# A minibinder for a Paenibacillus Fe/B12 periplasmic-binding domain-containing protein

Target sequence: MALIRPLDSLVRVHSASHRTGAVLYHDLGLPVPLFVADTSDTAYHISVDRLPAVHASHYFLLSHELMQEGISATEQRVWGMLDTVERQHIHSVDAATWIGCYGPTGINGIVDQIAQALLA

Starting binder: SREAKRERLWSLVRDAFRPARQYIAVRYGSGKGRSTANRRRIRLIQLADRLEPAAADDGELAARIRRYRAELRDPEALVRRVR

All structures and effects on binding described here come from computational prediction, not from laboratory measurement.

## Helix 2 and the target's D27 and L28

Step 1. What does L44->V do to the starting binder?

Prediction: The substitution is damaging. Binder L44, on helix 2, rests against target L28, and with valine the model finds no reliable placement for the binder. A shorter, β-branched side chain may reach L28 poorly and suit the helix less well. The starting design remains the template, the best design so far, on which each step builds.

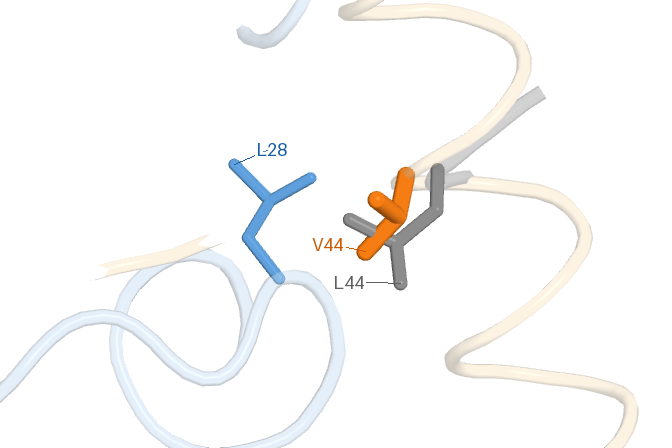
L44->V beside target L28, with the old side chain in gray, the new one in orange and the target's residues in blue. These views use one predicted model apiece and draw its polar contacts as dashes; the discussion ignores those that don't recur across predictions.

Step 2. How does R39->K + R43->V + A54->L fare?

Prediction: It comes out behind, with no dependable binding mode. In the template, R39 forms a salt bridge with target D27, R43 lies against target D27 and I107 and hydrogen-bonds to N108, and A54 touches target L119. Valine cannot reproduce R43's reach or hydrogen bond, a plausible cost, although all the substitutions could contribute.

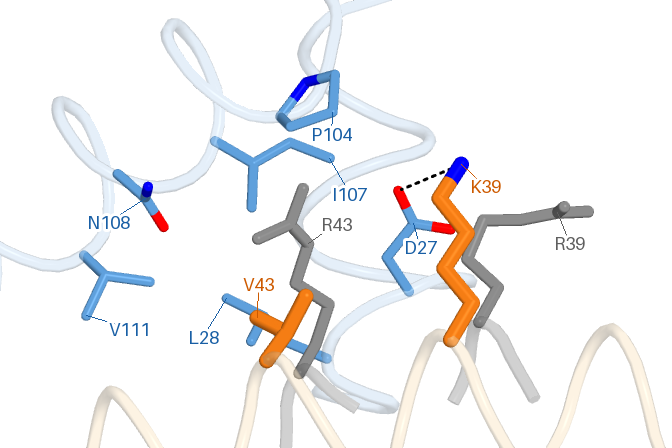
R43->V and R39->K near target D27, I107 and N108.

## Helix 1 and the target's C-terminal end

Step 3. What follows from K5->R, on helix 1?

Prediction: This design comes out far ahead and becomes the template. Lysine and arginine both lie against target L119, so the contacts do not explain the size of the gain. Arginine keeps the positive charge, and its broad, flat tip may cover the leucine better.

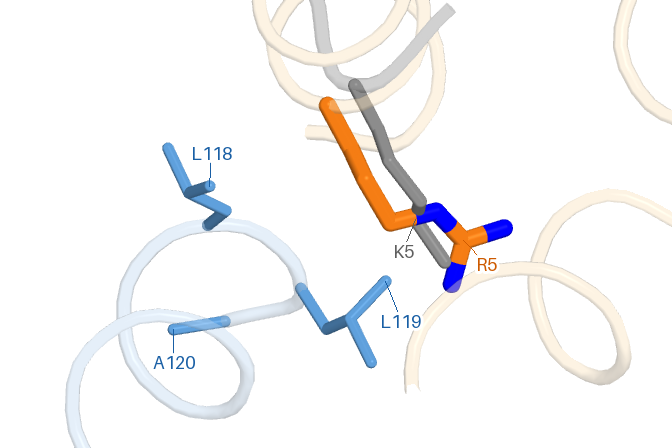
K5->R near target L118, L119 and A120.

Step 4. How does E7->R + L44->Q compare with the template?

Prediction: The pair is damaging and is dropped. Position 7 has no lasting contact with either side chain. Q44 still touches target L28 and adds hydrogen bonds to the backbone of D27 and L28. Binder R40 and L47 gain packing there too, but on helix 1, R8 loses packing against target H58 and L118, and L12 against L118. The gains on helix 2 may come at helix 1's expense.

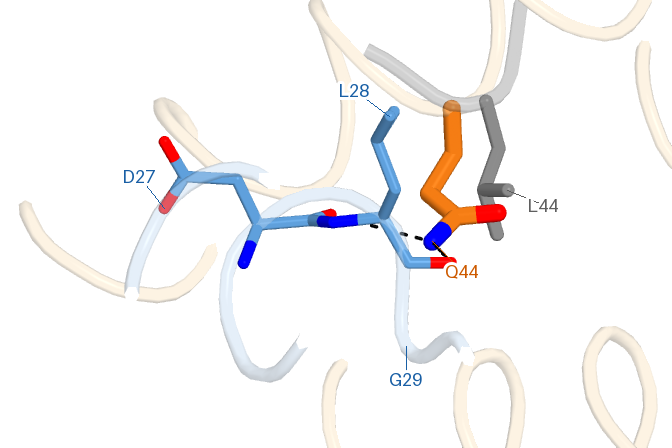
L44->Q beside target D27, L28 and G29.

Step 5. What is the effect of R8->Y + L9->I + R43->Q?

Prediction: The variant falls far behind and cannot be placed with confidence. The template's R8 lies along target H58, H89 and L118 and hydrogen-bonds to the backbone of L118 and A120. L9 meets target L119, and R43 bonds to target N108. Tyrosine and glutamine lack arginine's charge and its array of hydrogen-bond donors, so both helices may lose their hold together.

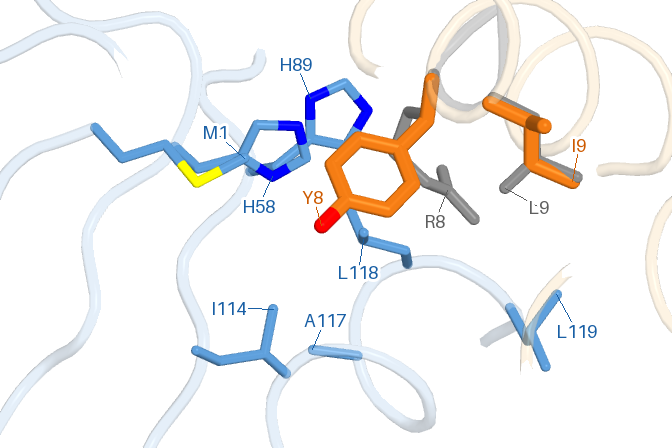
R8->Y and L9->I laid onto the template's pose, near target H58, H89, L118 and L119.

Step 6. What happens with L12->F + A16->L + F17->E, all on helix 1?

Prediction: The set is advantageous and becomes the template. Where L12 packed against target L118, F12 nestles among M1, L30, H58, I114 and L118, and its backbone hydrogen-bonds to H58. L16 rests on target L30, which alanine only grazed, while position 17 stays out of contact. Some contacts disappear, including binder R39's salt bridge to target D27. Fuller coverage of a largely hydrophobic patch probably outweighs these losses, though no substitution is tested alone.

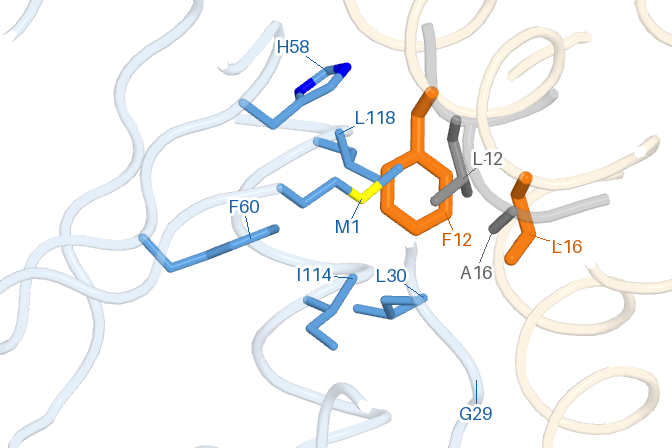
L12->F and A16->L near target M1, L30, H58, I114 and L118, with the old binder laid onto the new pose.

## The edges of the interface

Step 7. Where does E3->P + L44->Q + R73->A leave the design?

Prediction: It is tolerated, finishing about level, and the template stays. Positions 3 and 73 have no regular target partner. L44 now only brushes target L28, whereas Q44 hydrogen-bonds to its backbone. Binder R40 gains contacts with target Y25 and H26, but R8, R40 and L47 each give up some hydrophobic packing. As in step 4, extra hydrogen bonding brings no net gain.

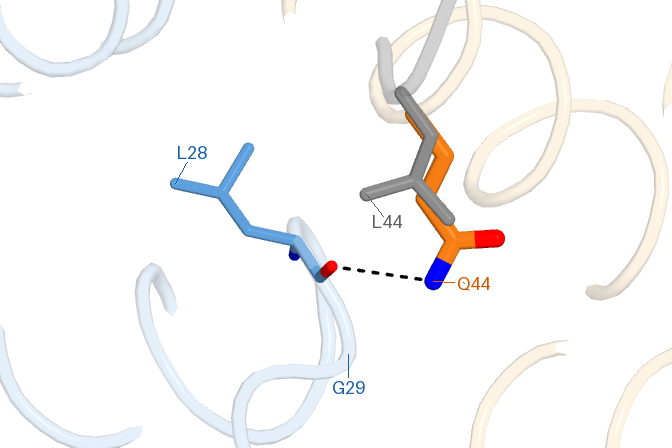
L44->Q beside target L28 and G29.

Step 8. What does R34->T + A54->G + E76->P do?

Prediction: It comes out ahead and is carried forward. Positions 34 and 76 do not engage the target, G54 only skims the target L119 that alanine rested on, and binder L47 loses packing with target I114 and A115. These contacts do not account for the gain, which might arise within the binder's own fold.

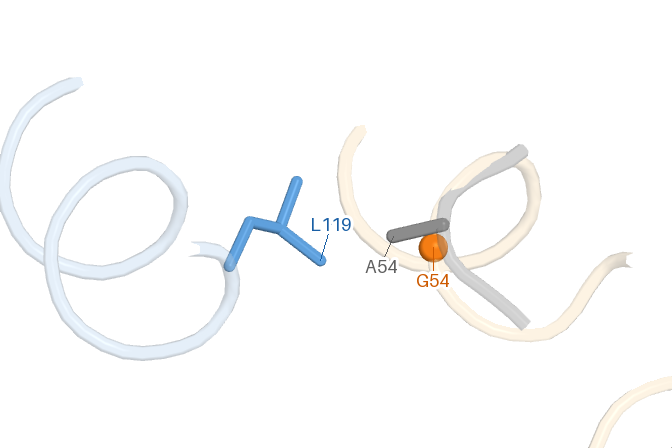
A54->G beside target L119.

Step 9. How does L44->M fare?

Prediction: Methionine is tolerated, with no real change, and is not kept. Its flexible chain settles against target L28, which leucine scarcely reaches, but binder R40 loses its own packing on L28. One contact appears to replace another.

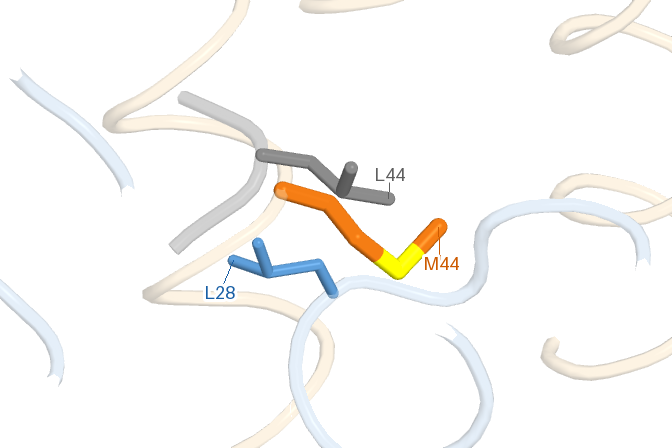
L44->M beside target L28.

## Polar contacts and outlying positions

Step 10. What is the result of R8->V + S11->Q + R40->I?

Prediction: The combination is severely damaging. V8 still touches target H89 but loses R8's packing on H91 and L118 and its bonds to the backbone of L118 and A120. Q11 trades serine's hydrogen bond to target H58 for bonds to S57 and R87. I40 lies against target H26, D27 and L28 without R40's bond to the H26 backbone, and binder L9 leaves target L119. Nonpolar side chains cannot donate hydrogen bonds to backbone carbonyls, which likely explains part of the loss.

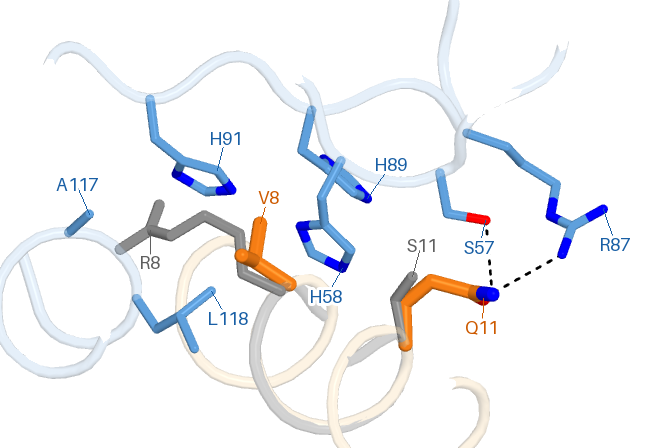
R8->V and S11->Q near target S57, H58, R87, H89 and L118.

Step 11. What about the binder's Y28->E, on helix 1?

Prediction: It comes out behind. Neither side chain is in sustained contact with the target, and binder R40 and L47 actually gain packing, on target D27 and A115. The interface offers no explanation, though the tyrosine may help support the binder's fold.

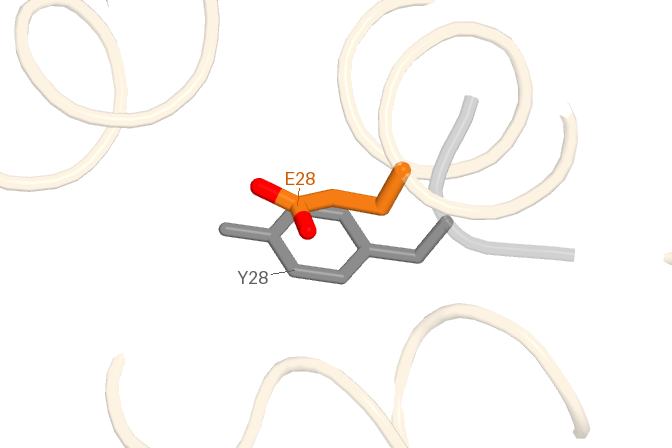
Binder Y28->E, with no target residue near enough to show.

Step 12. How does D15->N + R40->Q + L47->W compare?

Prediction: It lands far behind, without a credible bound arrangement. In the template, D15 hydrogen-bonds to target S57, R40 bonds to the target H26 backbone and lies over L28 and G29, and L47 meets target V111. Tryptophan may be too bulky against that target helix, and glutamine too short to replace R40, but their effects cannot be separated from the lost charge at 15.

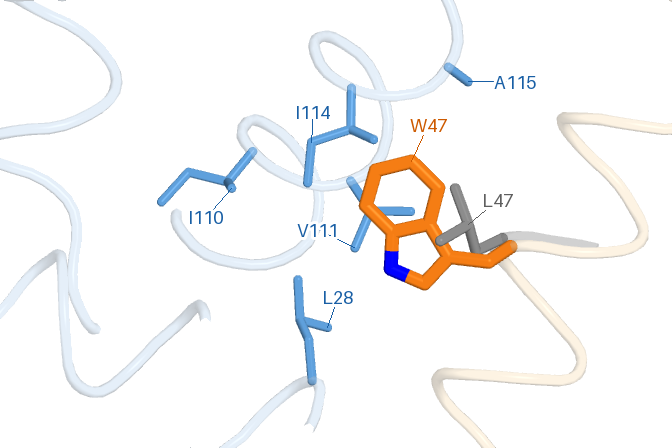
L47->W laid onto the template's pose, near target L28, V111, I114 and A115.

Step 13. What follows from Y68->F + R73->A, both on helix 3?

Prediction: The pair is advantageous and enters the template. Neither position holds a target contact, although binder L47 regains its packing on target A115. Any benefit is probably indirect, perhaps through how helix 3 supports the binding helices. R73->A also appeared in the level result of step 7, but different companions prevent crediting either substitution alone.

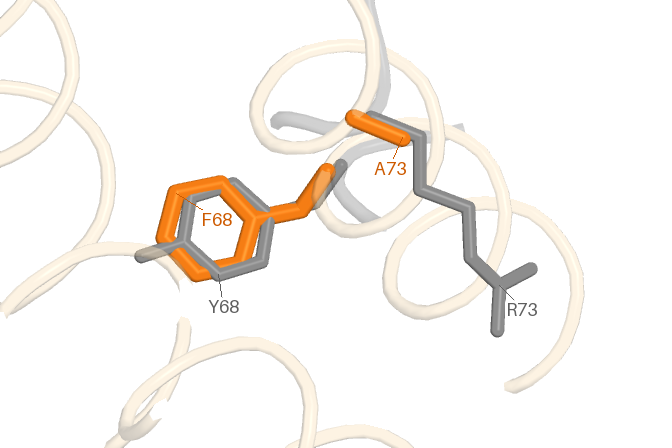
Y68->F and R73->A, with no target residue within drawing range.

Step 14. What does E3->P + S30->T do to the binder?

Prediction: The outcome is essentially unchanged, so the template stands. Both helix 1 positions remain clear of the target. Binder Q46 loses its hydrogen bond to target N108 and its packing on V111, which suggests that these contacts are not decisive.

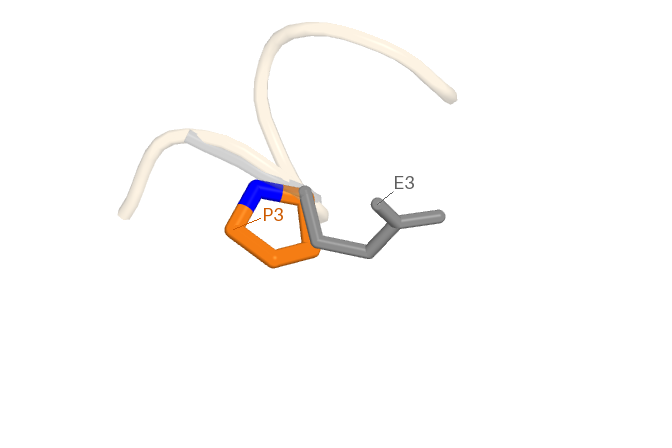
E3->P, with no target residue nearby.

Step 15. How does E52->I, on helix 2, turn out?

Prediction: It is tolerated but brings no advantage and is not adopted. Neither glutamate nor isoleucine engages the target, so the added hydrophobic surface apparently finds nothing there to cover.

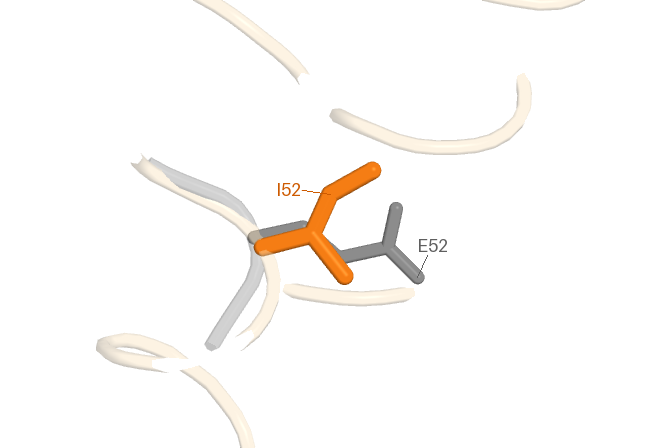
E52->I, with no target residue close enough to draw.

## The contact faces of helices 1 and 2

Step 16. What happens with R5->E + R40->Q + Q46->M?

Prediction: The set is heavily damaging, and the binder's position becomes uncertain. It reverses the charge beside target L119, shortens the side chain that reaches the target H26 backbone, and removes the amide that bonds to target N108. Since Q46's contacts seemed dispensable in step 14, the arginines are the likelier losses.

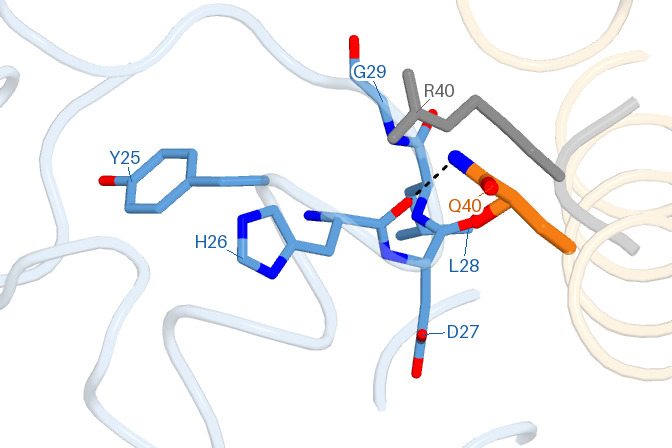
R40->Q near target H26, D27, L28 and G29.

Step 17. What is the effect of F12->L + L16->I + L44->I?

Prediction: This variant comes out behind. L12 keeps target M1, L118 and the backbone bond to H58, but loses packing on L30, H58 and I114. I16 only glances off the target L30 that leucine rested on, and I44, like leucine, hardly meets target L28. Binder R43 also loses a bond to the target P104 backbone. Together with step 6, this suggests that the patch rewards being well filled.

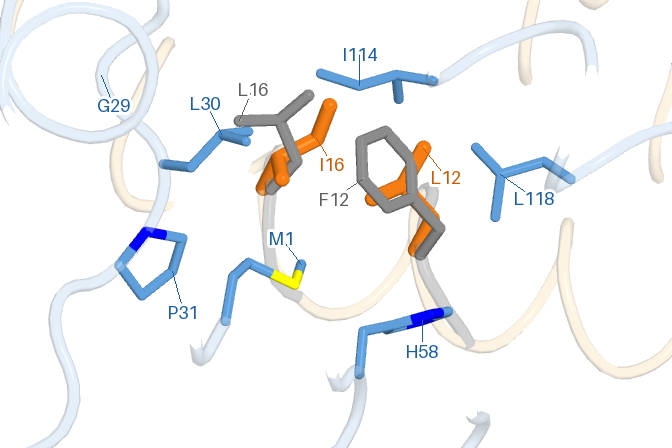
F12->L and L16->I near target M1, L30, H58, I114 and L118.

Step 18. How does L9->E + S11->R + L44->E fare?

Prediction: It trails by a wide margin, with no trustworthy placement on the target. Glutamates replace leucines beside target L119 and L28, and a long arginine replaces the small serine bonded to target H58. Charge against nonpolar surfaces and crowding near the histidine are both plausible causes.

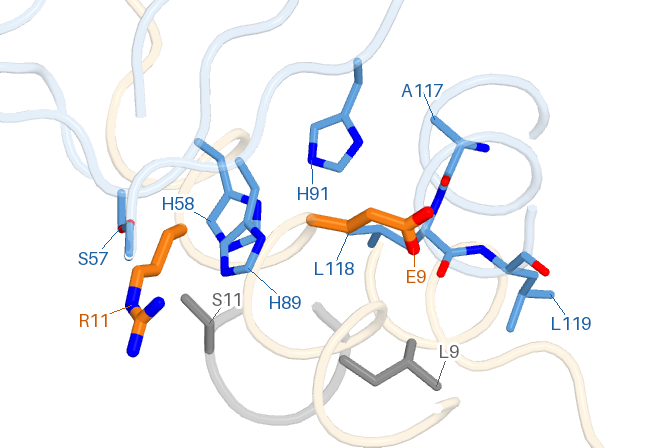
S11->R and L9->E laid onto the template's pose, near target H58, H89 and L119.

Step 19. What does S11->N + D15->W + R40->K do?

Prediction: It is strongly damaging and is discarded. N11 loses serine's hydrogen bond to target H58, and W15 swaps the bond to target S57 for packing on P31. K40 still bonds to the target H26 backbone but lies on H26 and D27 instead of L28 and G29. The binder shifts: R5 leaves target L119, and R8 loses target H89 and its bond to the L118 backbone. The larger residues at 11 and 15 may unseat helix 1, though lysine could share the responsibility.

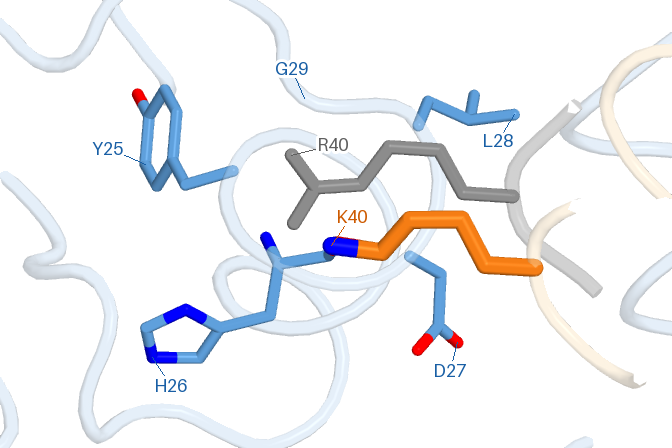
R40->K near target H26, D27, L28 and G29.

## The interface as a whole

The best design is the template from step 13, which combines the substitutions of steps 3, 6, 8 and 13. It comes out far ahead of the start in the prediction, with a confidently modelled interface.

Final binder: SREARRERLWSFVRDLERPARQYIAVRYGSGKGTSTANRRRIRLIQLADRLEPGAADDGELAARIRRFRAELADPPALVRRVR

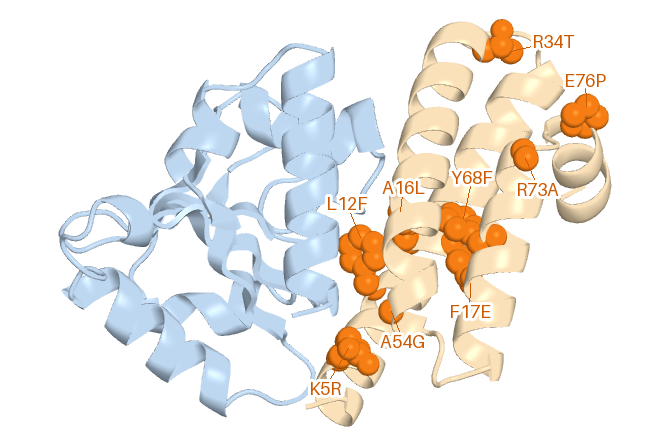
The whole final complex, with the target in pale blue, the binder in pale orange and the side chains that differ from the start as orange spheres.

On helix 1, the predictions favor arginine at 5 and leucine at 9 against target L119, with R8 reaching the backbone of target L118 and A120. They favor a large aromatic side chain at 12 among target M1, L30, H58, I114 and L118, with leucine at 16 on L30. Small polar S11 and D15 supply hydrogen bonds to target H58 and S57.

On helix 2, the predictions favor long arginines: R40 at the target H26 backbone and R43 at target P104 and N108. L47 and L51 cover the nonpolar face formed by target V111, A115, L118 and L119, while R50 pairs with target D112, although positions 50 and 51 are never varied. Position 44 accepts leucine, methionine and, in one setting, glutamine.

The predictions disfavor valine at 44 and glutamate in place of binder Y28. They also disfavor combinations that replace R8, R40 or R43, enlarge positions 11, 15 or 47, or put acidic side chains beside target L119 and L28. That evidence comes from grouped substitutions, so it is less certain for any single position.